Scientist: The target is a PDEase domain-containing protein from Bilateria, possibly just one domain of it: MAKQKVALECLSYHATASQDQTDKLLNDTIQSAETYNLYSFKFIDFDLEDDDTCRAVVRMFLQCNLVQMFQIPYDVLCRWVLSVRKNYRPVKYHNWRHALNVAQTMFAMLKTGRMERFMTDLEIFGLLVACLCHDLDHRGTNNAFQTKTESPLAILYTTSTMEHHHFDQCVMILNSEGNNIFEAMSPDDYRRIMKVVENAILSTDLAAYFKKRNAFLEVVDNGEFDWQGEDRKE

The starting minibinder is: DEEEEIEEEFEEFEEMIEALFEFLRKSSNSEKKIALLLAIADLYPQYMQRLIENGENPEEFRDKATELFEEAVEEFPEALER

Predicted starting complex, target first:
Amino acid sequence: MAKQKVALECLSYHATASQDQTDKLLNDTIQSAETYNLYSFKFIDFDLEDDDTCRAVVRMFLQCNLVQMFQIPYDVLCRWVLSVRKNYRPVKYHNWRHALNVAQTMFAMLKTGRMERFMTDLEIFGLLVACLCHDLDHRGTNNAFQTKTESPLAILYTTSTMEHHHFDQCVMILNSEGNNIFEAMSPDDYRRIMKVVENAILSTDLAAYFKKRNAFLEVVDNGEFDWQGEDRKE
Amino acid sequence: DEEEEIEEEFEEFEEMIEALFEFLRKSSNSEKKIALLLAIADLYPQYMQRLIENGENPEEFRDKATELFEEAVEEFPEALER
Repeated sequence: MAKQKVALECLSYHATASQDQTDKLLNDTIQSAETYNLYSFKFIDFDLEDDDTCRAVVRMFLQCNLVQMFQIPYDVLCRWVLSVRKNYRPVKYHNWRHALNVAQTMFAMLKTGRMERFMTDLEIFGLLVACLCHDLDHRGTNNAFQTKTESPLAILYTTSTMEHHHFDQCVMILNSEGNNIFEAMSPDDYRRIMKVVENAILSTDLAAYFKKRNAFLEVVDNGEFDWQGEDRKE
Repeated sequence: DEEEEIEEEFEEFEEMIEALFEFLRKSSNSEKKIALLLAIADLYPQYMQRLIENGENPEEFRDKATELFEEAVEEFPEALER
């Protein structure tokens, strides 16, 4: 009983977009990918005003034909994008604009770099979602979560898998009313895309490790990466 | 000597991109493909941000990266698919 209440309280720490915010984006004109400079590795996020950042993300989904292909209800997409942004904290690093930059770089790699040739559409969809969600609720010095350290589930959650926190936030947003951009998918495709998103988000610790050239080349040369390796024991 | 640092970082980025394309041609391993793509997509904007914070203009790096991706596309036309 008490454990279930604590778990429900932890799950309730995500926010979703209001209907007013959703209606605003839903009625916005979404400019072309060229207007937002999405095809370019010269993309500069501070050329976009805050409202344009969400419009640019919506354009990425439209330009990859994901809305039509996966039958994403357009109001659900708009609400989801705004909810994802709302769950980023106003910190110096690992904020919403960082997530935007990562998603835009992925978009440019897929479209301009033609790497989409090596990807299924389901993988493209999951990768874009992962780019946007990979640092959800990233904390610098957020004391509100620390003040709950006496909760047994919060302590267990904090010590067992902080790298899973961002994925858990992604799942909680998806499961919120009107936010499930995967809702039209078959059960098999739903399981597949959730696995893609999970693997991608969990690989963000690996991405930090791969910043070193040698580590990146070792993964390429070995043909396999061991995700079950420990937390680098450090 | 930040011009030397930028050149060294681009050489590393270039090696990573070339290795990624070689991997993509030879392998269908979905988990590794996803991890490598995400590593580069996460790394590139961080390089740009670091250049800007140091007072540098990142345009030379951006130009070189653009050329790199355009060259890779030309080297791997659809006729190389198998």

All structures here, and all verdicts on whether binding rises, falls or holds, are computed rather than measured.

Can I order E31L without worrying about losing binding?

Colleague: Yes, binding is predicted to improve. Glu31, in the binder's second helix, only grazes the target's Asn199 and Trp227. Leucine settles against Asn199, and its backbone makes a hydrogen bond there. An uncharged side chain probably lies against this target helix more easily than a carboxylate. This mutant becomes the template.

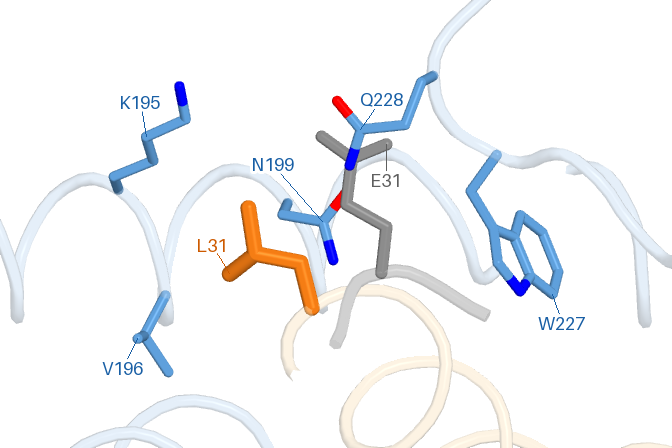
E31L near the target's Asn199 and Trp227, with the old side chain gray, the new one orange and target residues blue. Dashes in these pictures mark polar contacts in a single prediction; the discussion ignores those that don't recur across predictions.

Scientist: Is the L31W/K33Q/E70L mutant worth pursuing for binding?

Colleague: No, it is predicted to bind worse. Trp31 spreads over the target's Lys195, Val196 and Asn199 but gives up the backbone hydrogen bond. Gln33 loses lysine's faint touch on target Phe118, while Leu70, in the third helix, reaches target Thr112. The binder's Glu15 salt bridge to Arg213 and Ser30 hydrogen bond to Glu123 also go. Lost polar bonds may outweigh the added packing, though no mutation can be singled out.

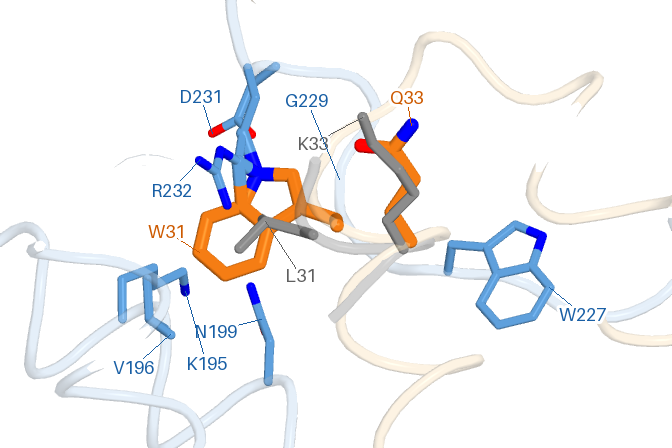
L31W/K33Q, with the target's Lys195, Val196, Asn199 and Trp227.

Scientist: Does D42T gain or lose affinity compared with the template?

Colleague: Neither; predicted affinity is conserved. Asp42, midway along the binder's second helix, hydrogen-bonds to the target's His98. Threonine trades that for packing against target Val102, apparently an even exchange. The template keeps aspartate.

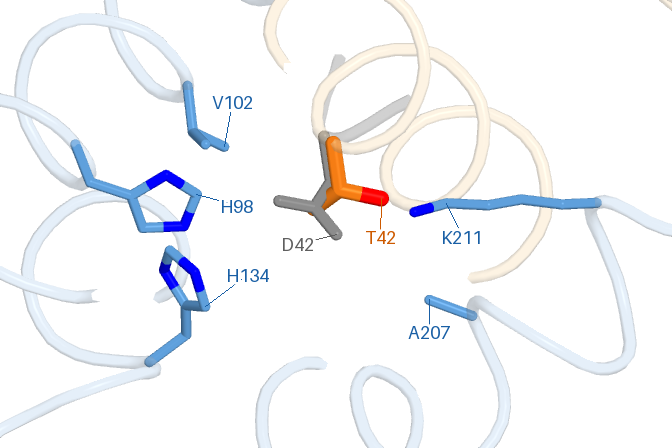
D42T beside the target's His98, Val102 and His134.

Scientist: Would K32D strengthen how the binder grips the target?

Colleague: No, modelled binding stays roughly where it was. Lys32, early in the second helix, leans on the target's Phe225, whereas the shorter aspartate finds no lasting partner. The binder's contacts with target Arg213 and Trp227 also lapse, while its Thr66 picks up target Phe41. The lysine's contact seems dispensable, but the template is unchanged.

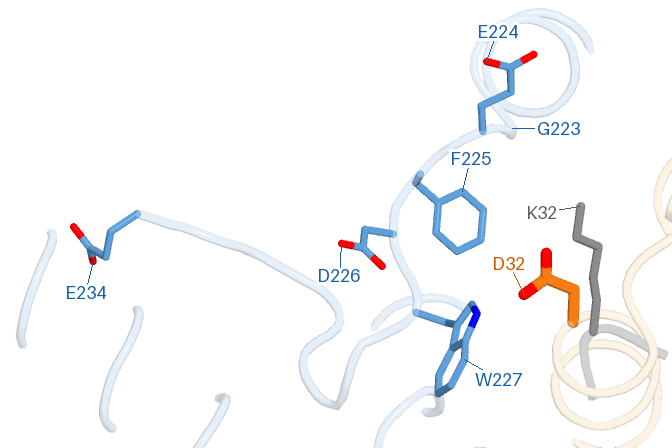
K32D near the target's Glu224, Phe225 and Trp227.

Scientist: Would D42M/E53A/L80F tighten or loosen the grip?

Colleague: Neither, in the prediction. Met42 exchanges the hydrogen bond to target His98 for packing against Val102 and Thr204. Ala53 drops the hydrogen bond to target Tyr93. Near the binder's C terminus, Phe80 leaves target Phe118 for Arg114 and Arg117, with a backbone hydrogen bond to the latter. Gains and losses may cancel, and nothing is carried forward.

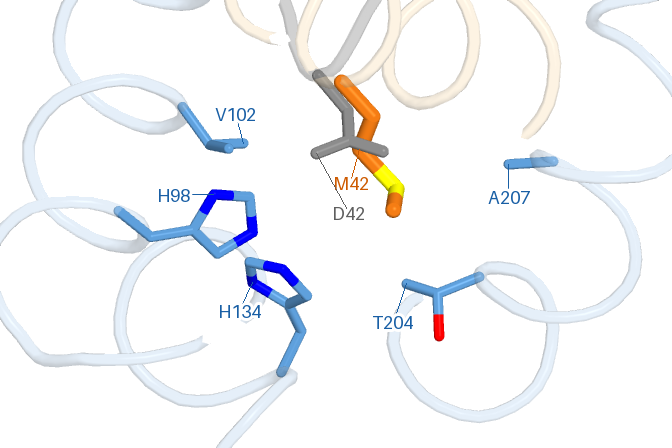
D42M among the target's His98, Val102 and Thr204.

Scientist: Can I order F69L/P77V/L80M without risking binding?

Colleague: Yes, the prediction is for better binding. All three sit in the binder's third helix. Leu69 keeps the target's Phe41 but lets go of Met109. Val77 rests against target Gly113, where proline only brushed Arg117 and Phe118, and Met80 holds Phe118 as leucine did. Removing proline may steady the helix, since proline lacks a backbone NH to donate, but the credit belongs to the set. This is the new template.

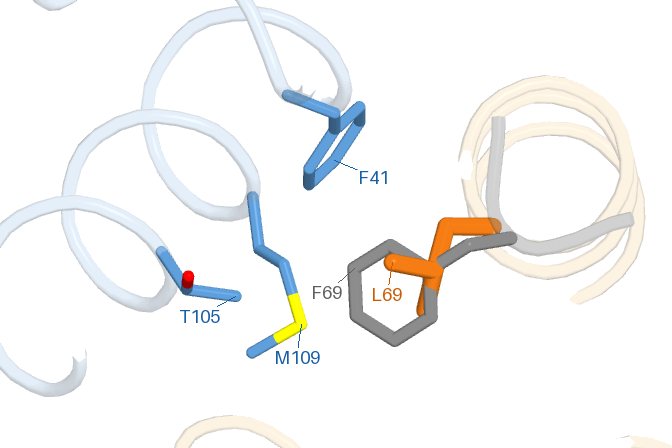
F69L beside the target's Phe41, Thr105 and Met109.

Scientist: Is M16V/Q49E/E53A worth pursuing?

Colleague: Yes, it is expected to bind better. Gln49, in the second helix, hydrogen-bonds to the target's His98 and the backbone of Tyr93. Glutamate bonds to His98 and Asn101 instead, and a carboxylate plausibly suits those donors. Ala53 still touches target Tyr93, and Val16, in the first helix, still touches target Lys211. The binder's Leu20 and Phe23 also meet target Phe210. No mutation is isolated, and all three enter the template.

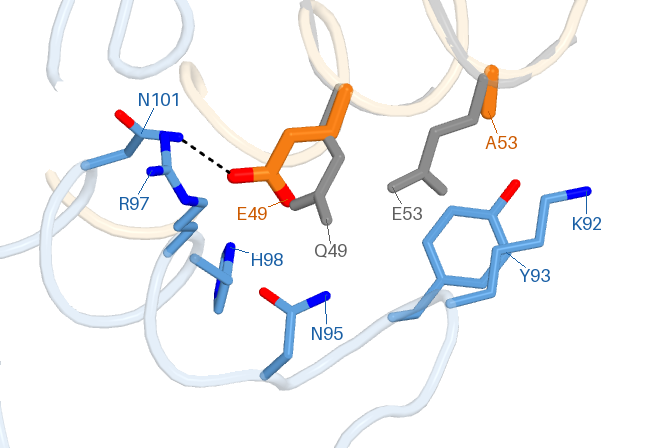
Q49E/E53A near the target's Tyr93, His98 and Asn101.

Scientist: Explain whether A41I/Y44E/F76N gains or loses affinity against that template.

Colleague: It loses a great deal of predicted affinity. Glu44 gives up tyrosine's packing and backbone hydrogen bond with the target's Phe41, and Asn76 abandons target Met115. Ile41 adds target Val102 and Met109 to alanine's partners, Thr105 and Met106, but the binder sits differently and its Leu31 leaves target Asn199. Crowding at binder position 41, the loss of aromatic rings, or both could be responsible.

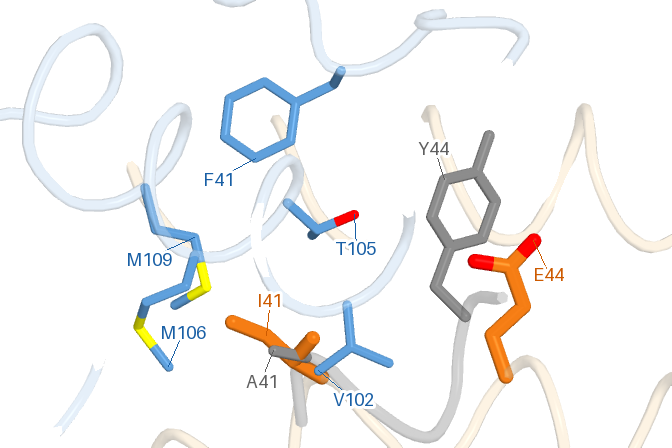
A41I/Y44E with the target's Phe41, Val102, Thr105, Met106 and Met109.

Scientist: Would E12R/L31D/E49R strengthen the grip?

Colleague: No, it weakens the modelled grip. Asp31 loses leucine's hold on the target's Lys195, Val196 and Asn199, and puts a negative charge near target Glu123. Arg49 forms a salt bridge with target Asp45 but forfeits the hydrogen bonds to His98 and Asn101. Arg12 makes no lasting contact, where glutamate made hardly any. Repulsion and lost hydrogen bonds are both plausible causes.

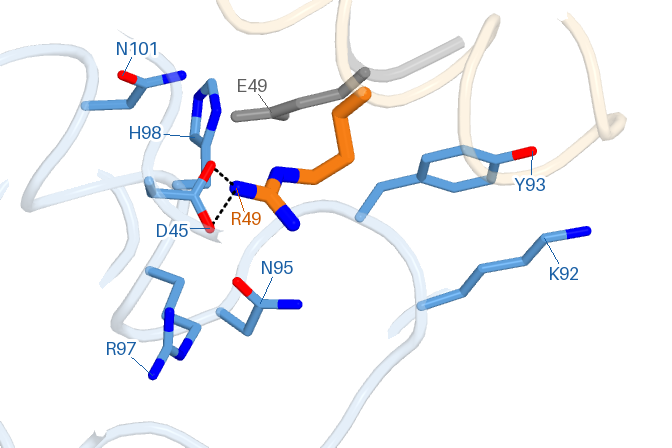
E49R among the target's Asp45, Arg97, His98 and Asn101.

Scientist: Would D42N/Y47T/R62Q tighten or loosen it?

Colleague: Likely neither, as computed. Asn42 keeps the target's His98 and Val102 and loses His134, but it also removes a negative charge from beside target Asp135, which may compensate. Thr47 no longer reaches target Lys211. Gln62, in the third helix, retains target Lys42 but not Ile44. The template stands.

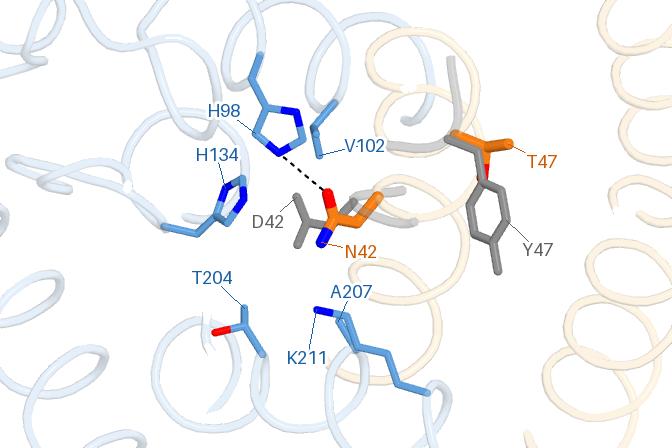
D42N/Y47T near the target's His98, Val102, His134 and Lys211.

Scientist: Is V73M safe to order as far as binding goes?

Colleague: Yes, predicted binding holds steady. Val73, in the third helix, nestles among the target's Met109, Thr112 and Met115. Methionine keeps both methionines and loses the threonine. This greasy patch seems to accept either hydrophobic side chain, and valine stays.

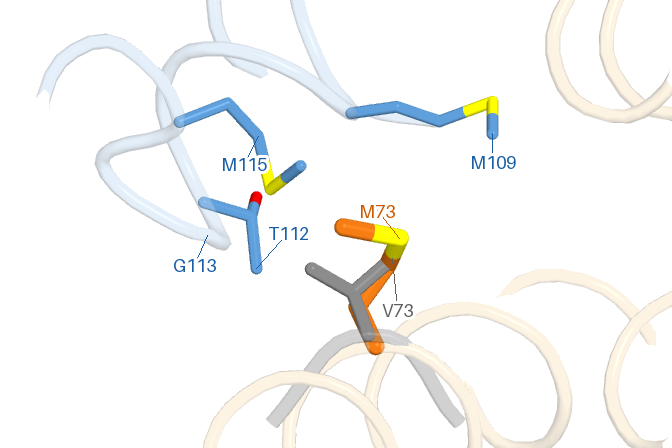
V73M against the target's Met109, Thr112 and Met115.

Scientist: Is the L36W/L43K/R62E mutant worth taking further?

Colleague: No, its computed binding is worse. The binder's Leu36 touches target Trp227, Leu43 touches target Ala207, and Arg62 lies along target Lys42 and Ile44. None of the replacements keeps a stable contact. Even with a lysine nearby, Glu62 forms no salt bridge. The lost nonpolar packing is a likely cause, though its share at each position is unknown.

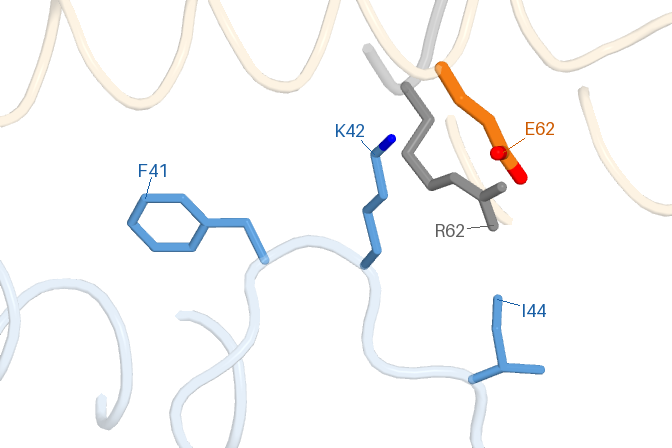
R62E near the target's Phe41, Lys42 and Ile44.

Scientist: Does T66F gain or lose affinity?

Colleague: It is predicted to lose affinity. Phenylalanine meets the same target loop residues as threonine, Phe41 and Lys42, so the local contacts don't explain the drop. Further along the third helix, the binder's Val73, Val77 and Glu81 lose touch with target Thr112, Met115 and Phe118, respectively. The larger ring may nudge that helix out of place.

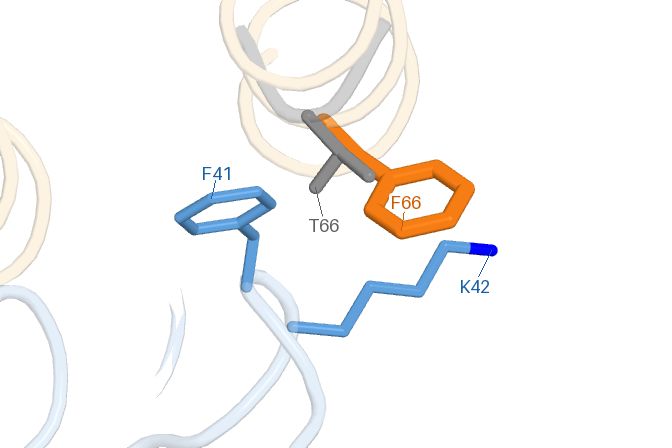
T66F beside the target's Phe41 and Lys42.

Scientist: Would V16E/P45V/L69F give a stronger grip?

Colleague: No, the predicted grip is far weaker, and the binder cannot be placed reliably. In the template, Val16 touches the target's Lys211, Pro45 sits against target Asn101 and Val102, and Leu69 meets target Phe41. What replaces those contacts is unknown. Earlier templates accommodated phenylalanine at 69, so I suspect the other two more.

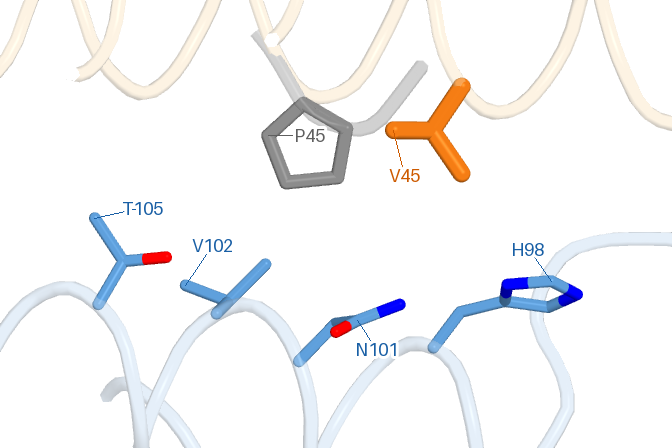
P45V with the target's His98, Asn101, Val102 and Thr105.

Scientist: Would L20Y/F23L/L43T tighten or loosen the hold?

Colleague: Neither, going by the model. In the binder's first helix, Leu20 and Phe23 both lean on the target's Phe210. Tyr20 and Leu23 turn to target Phe216 instead, and the tyrosine also reaches Ala207, hydrogen-bonding to its backbone. Thr43 loses Ala207, so the tyrosine may be filling in. The template stays as it is.

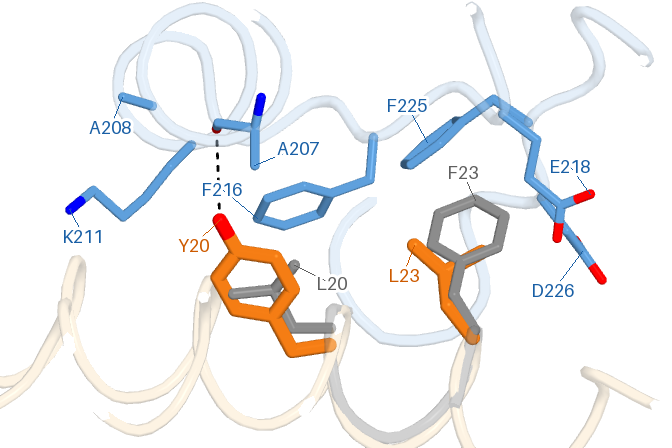
L20Y/F23L near the target's Ala207, Lys211 and Phe216.

Scientist: Can I order L69Q and expect to keep binding?

Colleague: No, predicted binding drops. Glutamine still touches the target's Phe41 and even hydrogen-bonds to its backbone. Far away, though, the binder's Leu31 loses target Lys195 and its bond to Asn199, and Ile34 loses target Val196. Burying a polar amide beside an aromatic ring may cost more than the new bond repays.

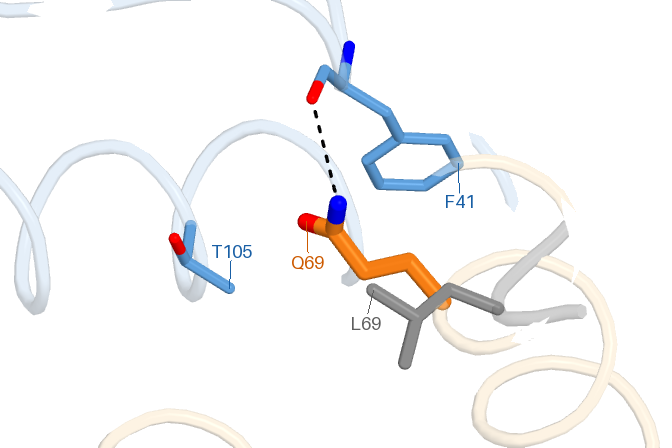
L69Q beside the target's Phe41 and Thr105.

Scientist: Is E15S/K32L/P45V worth pursuing for binding?

Colleague: No, it is predicted to bind far worse, with no trustworthy placement on the target. The template's Glu15 has no lasting contact, and Lys32, now against target Trp227, was replaceable by aspartate earlier. Both mutants carrying P45V fare this way, suggesting that the binder's compact proline suits target Asn101 and Val102 better than branched valine. P45V never appears alone, so that remains an inference.

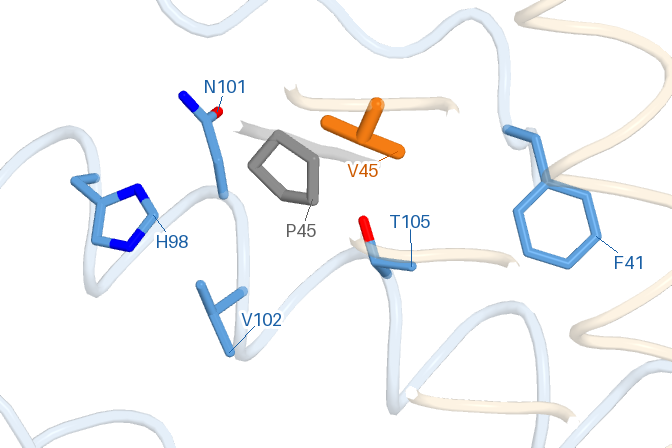
P45V, with the mutant overlaid on the template's pose, near the target's Asn101, Val102 and Thr105.

Scientist: Does K32Y/Y44T/A53W gain or lose affinity relative to the template?

Colleague: It loses affinity in the prediction. Tyr32 fails to keep the target's Trp227, and Trp53 fails to keep target Tyr93, so larger rings buy no packing here. Thr44 loses both the packing and the hydrogen bond with target Phe41. Both mutants that replace the binder's Tyr44 fare worse, although each carries other mutations.

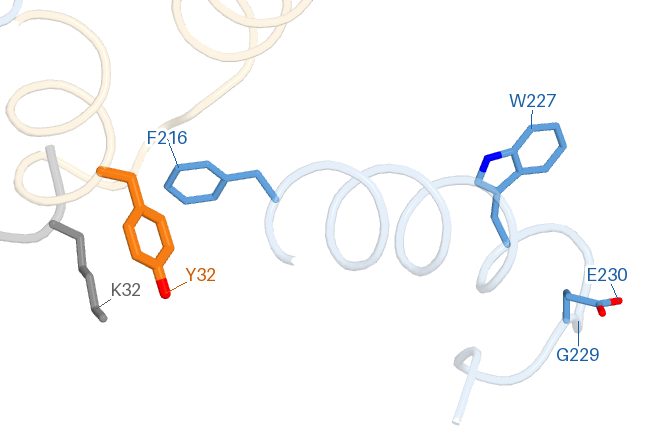
K32Y near the target's Phe216, Trp227 and Glu230.

Scientist: Which design is best overall?

Colleague: The template carrying M16V/E31L/Q49E/E53A/F69L/P77V/L80M. It is predicted to bind far better than the start, with a confidently modelled interface. Its sequence is: DEEEEIEEEFEEFEEVIEALFEFLRKSSNSLKKIALLLAIADLYPQYMERLIANGENPEEFRDKATELLEEAVEEFVEAMER

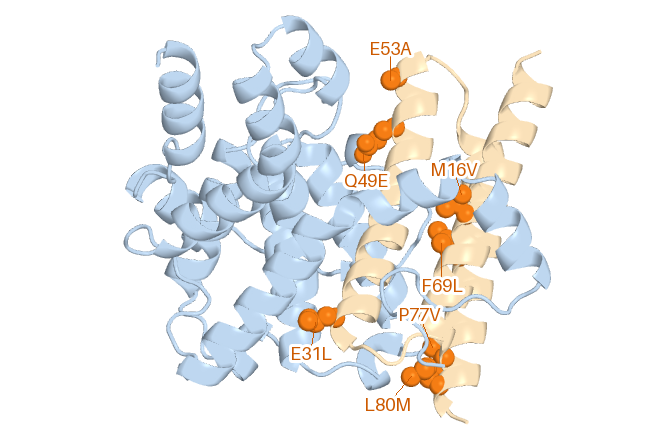
The final complex, with the target pale blue, the binder pale orange and the side chains changed from the start as orange spheres.

Scientist: What does this target want from a binder?

Colleague: The predictions favor a mostly hydrophobic second helix laid across the target's helices. The clearest single gain is leucine at binder position 31, against target Lys195, Val196 and Asn199. The binder's Ile34, Leu37, Leu38 and Ile40 continue that surface, though none is varied. On evidence from combined mutations, the predictions also favor small Ala41 against target Thr105 and Met106, Pro45 against Asn101 and Val102, Tyr44 against Phe41, and Glu49 bonding to His98 and Asn101.

In the binder's third helix, they favor modestly sized Thr66 and nonpolar Leu69 beside target Phe41, then hydrophobic residues at 73, 76, 77 and 80 over target Met109, Met115 and Phe118. Binder position 42 tolerates varied side chains, and 20 and 23 accept another hydrophobic pairing.

They argue against an acid at binder position 31, a bulky ring at 66, glutamine at 69 and, less certainly, replacing Tyr44 or Pro45. Extra bulk or a new hydrogen bond is not favored when contacts elsewhere are lost with it.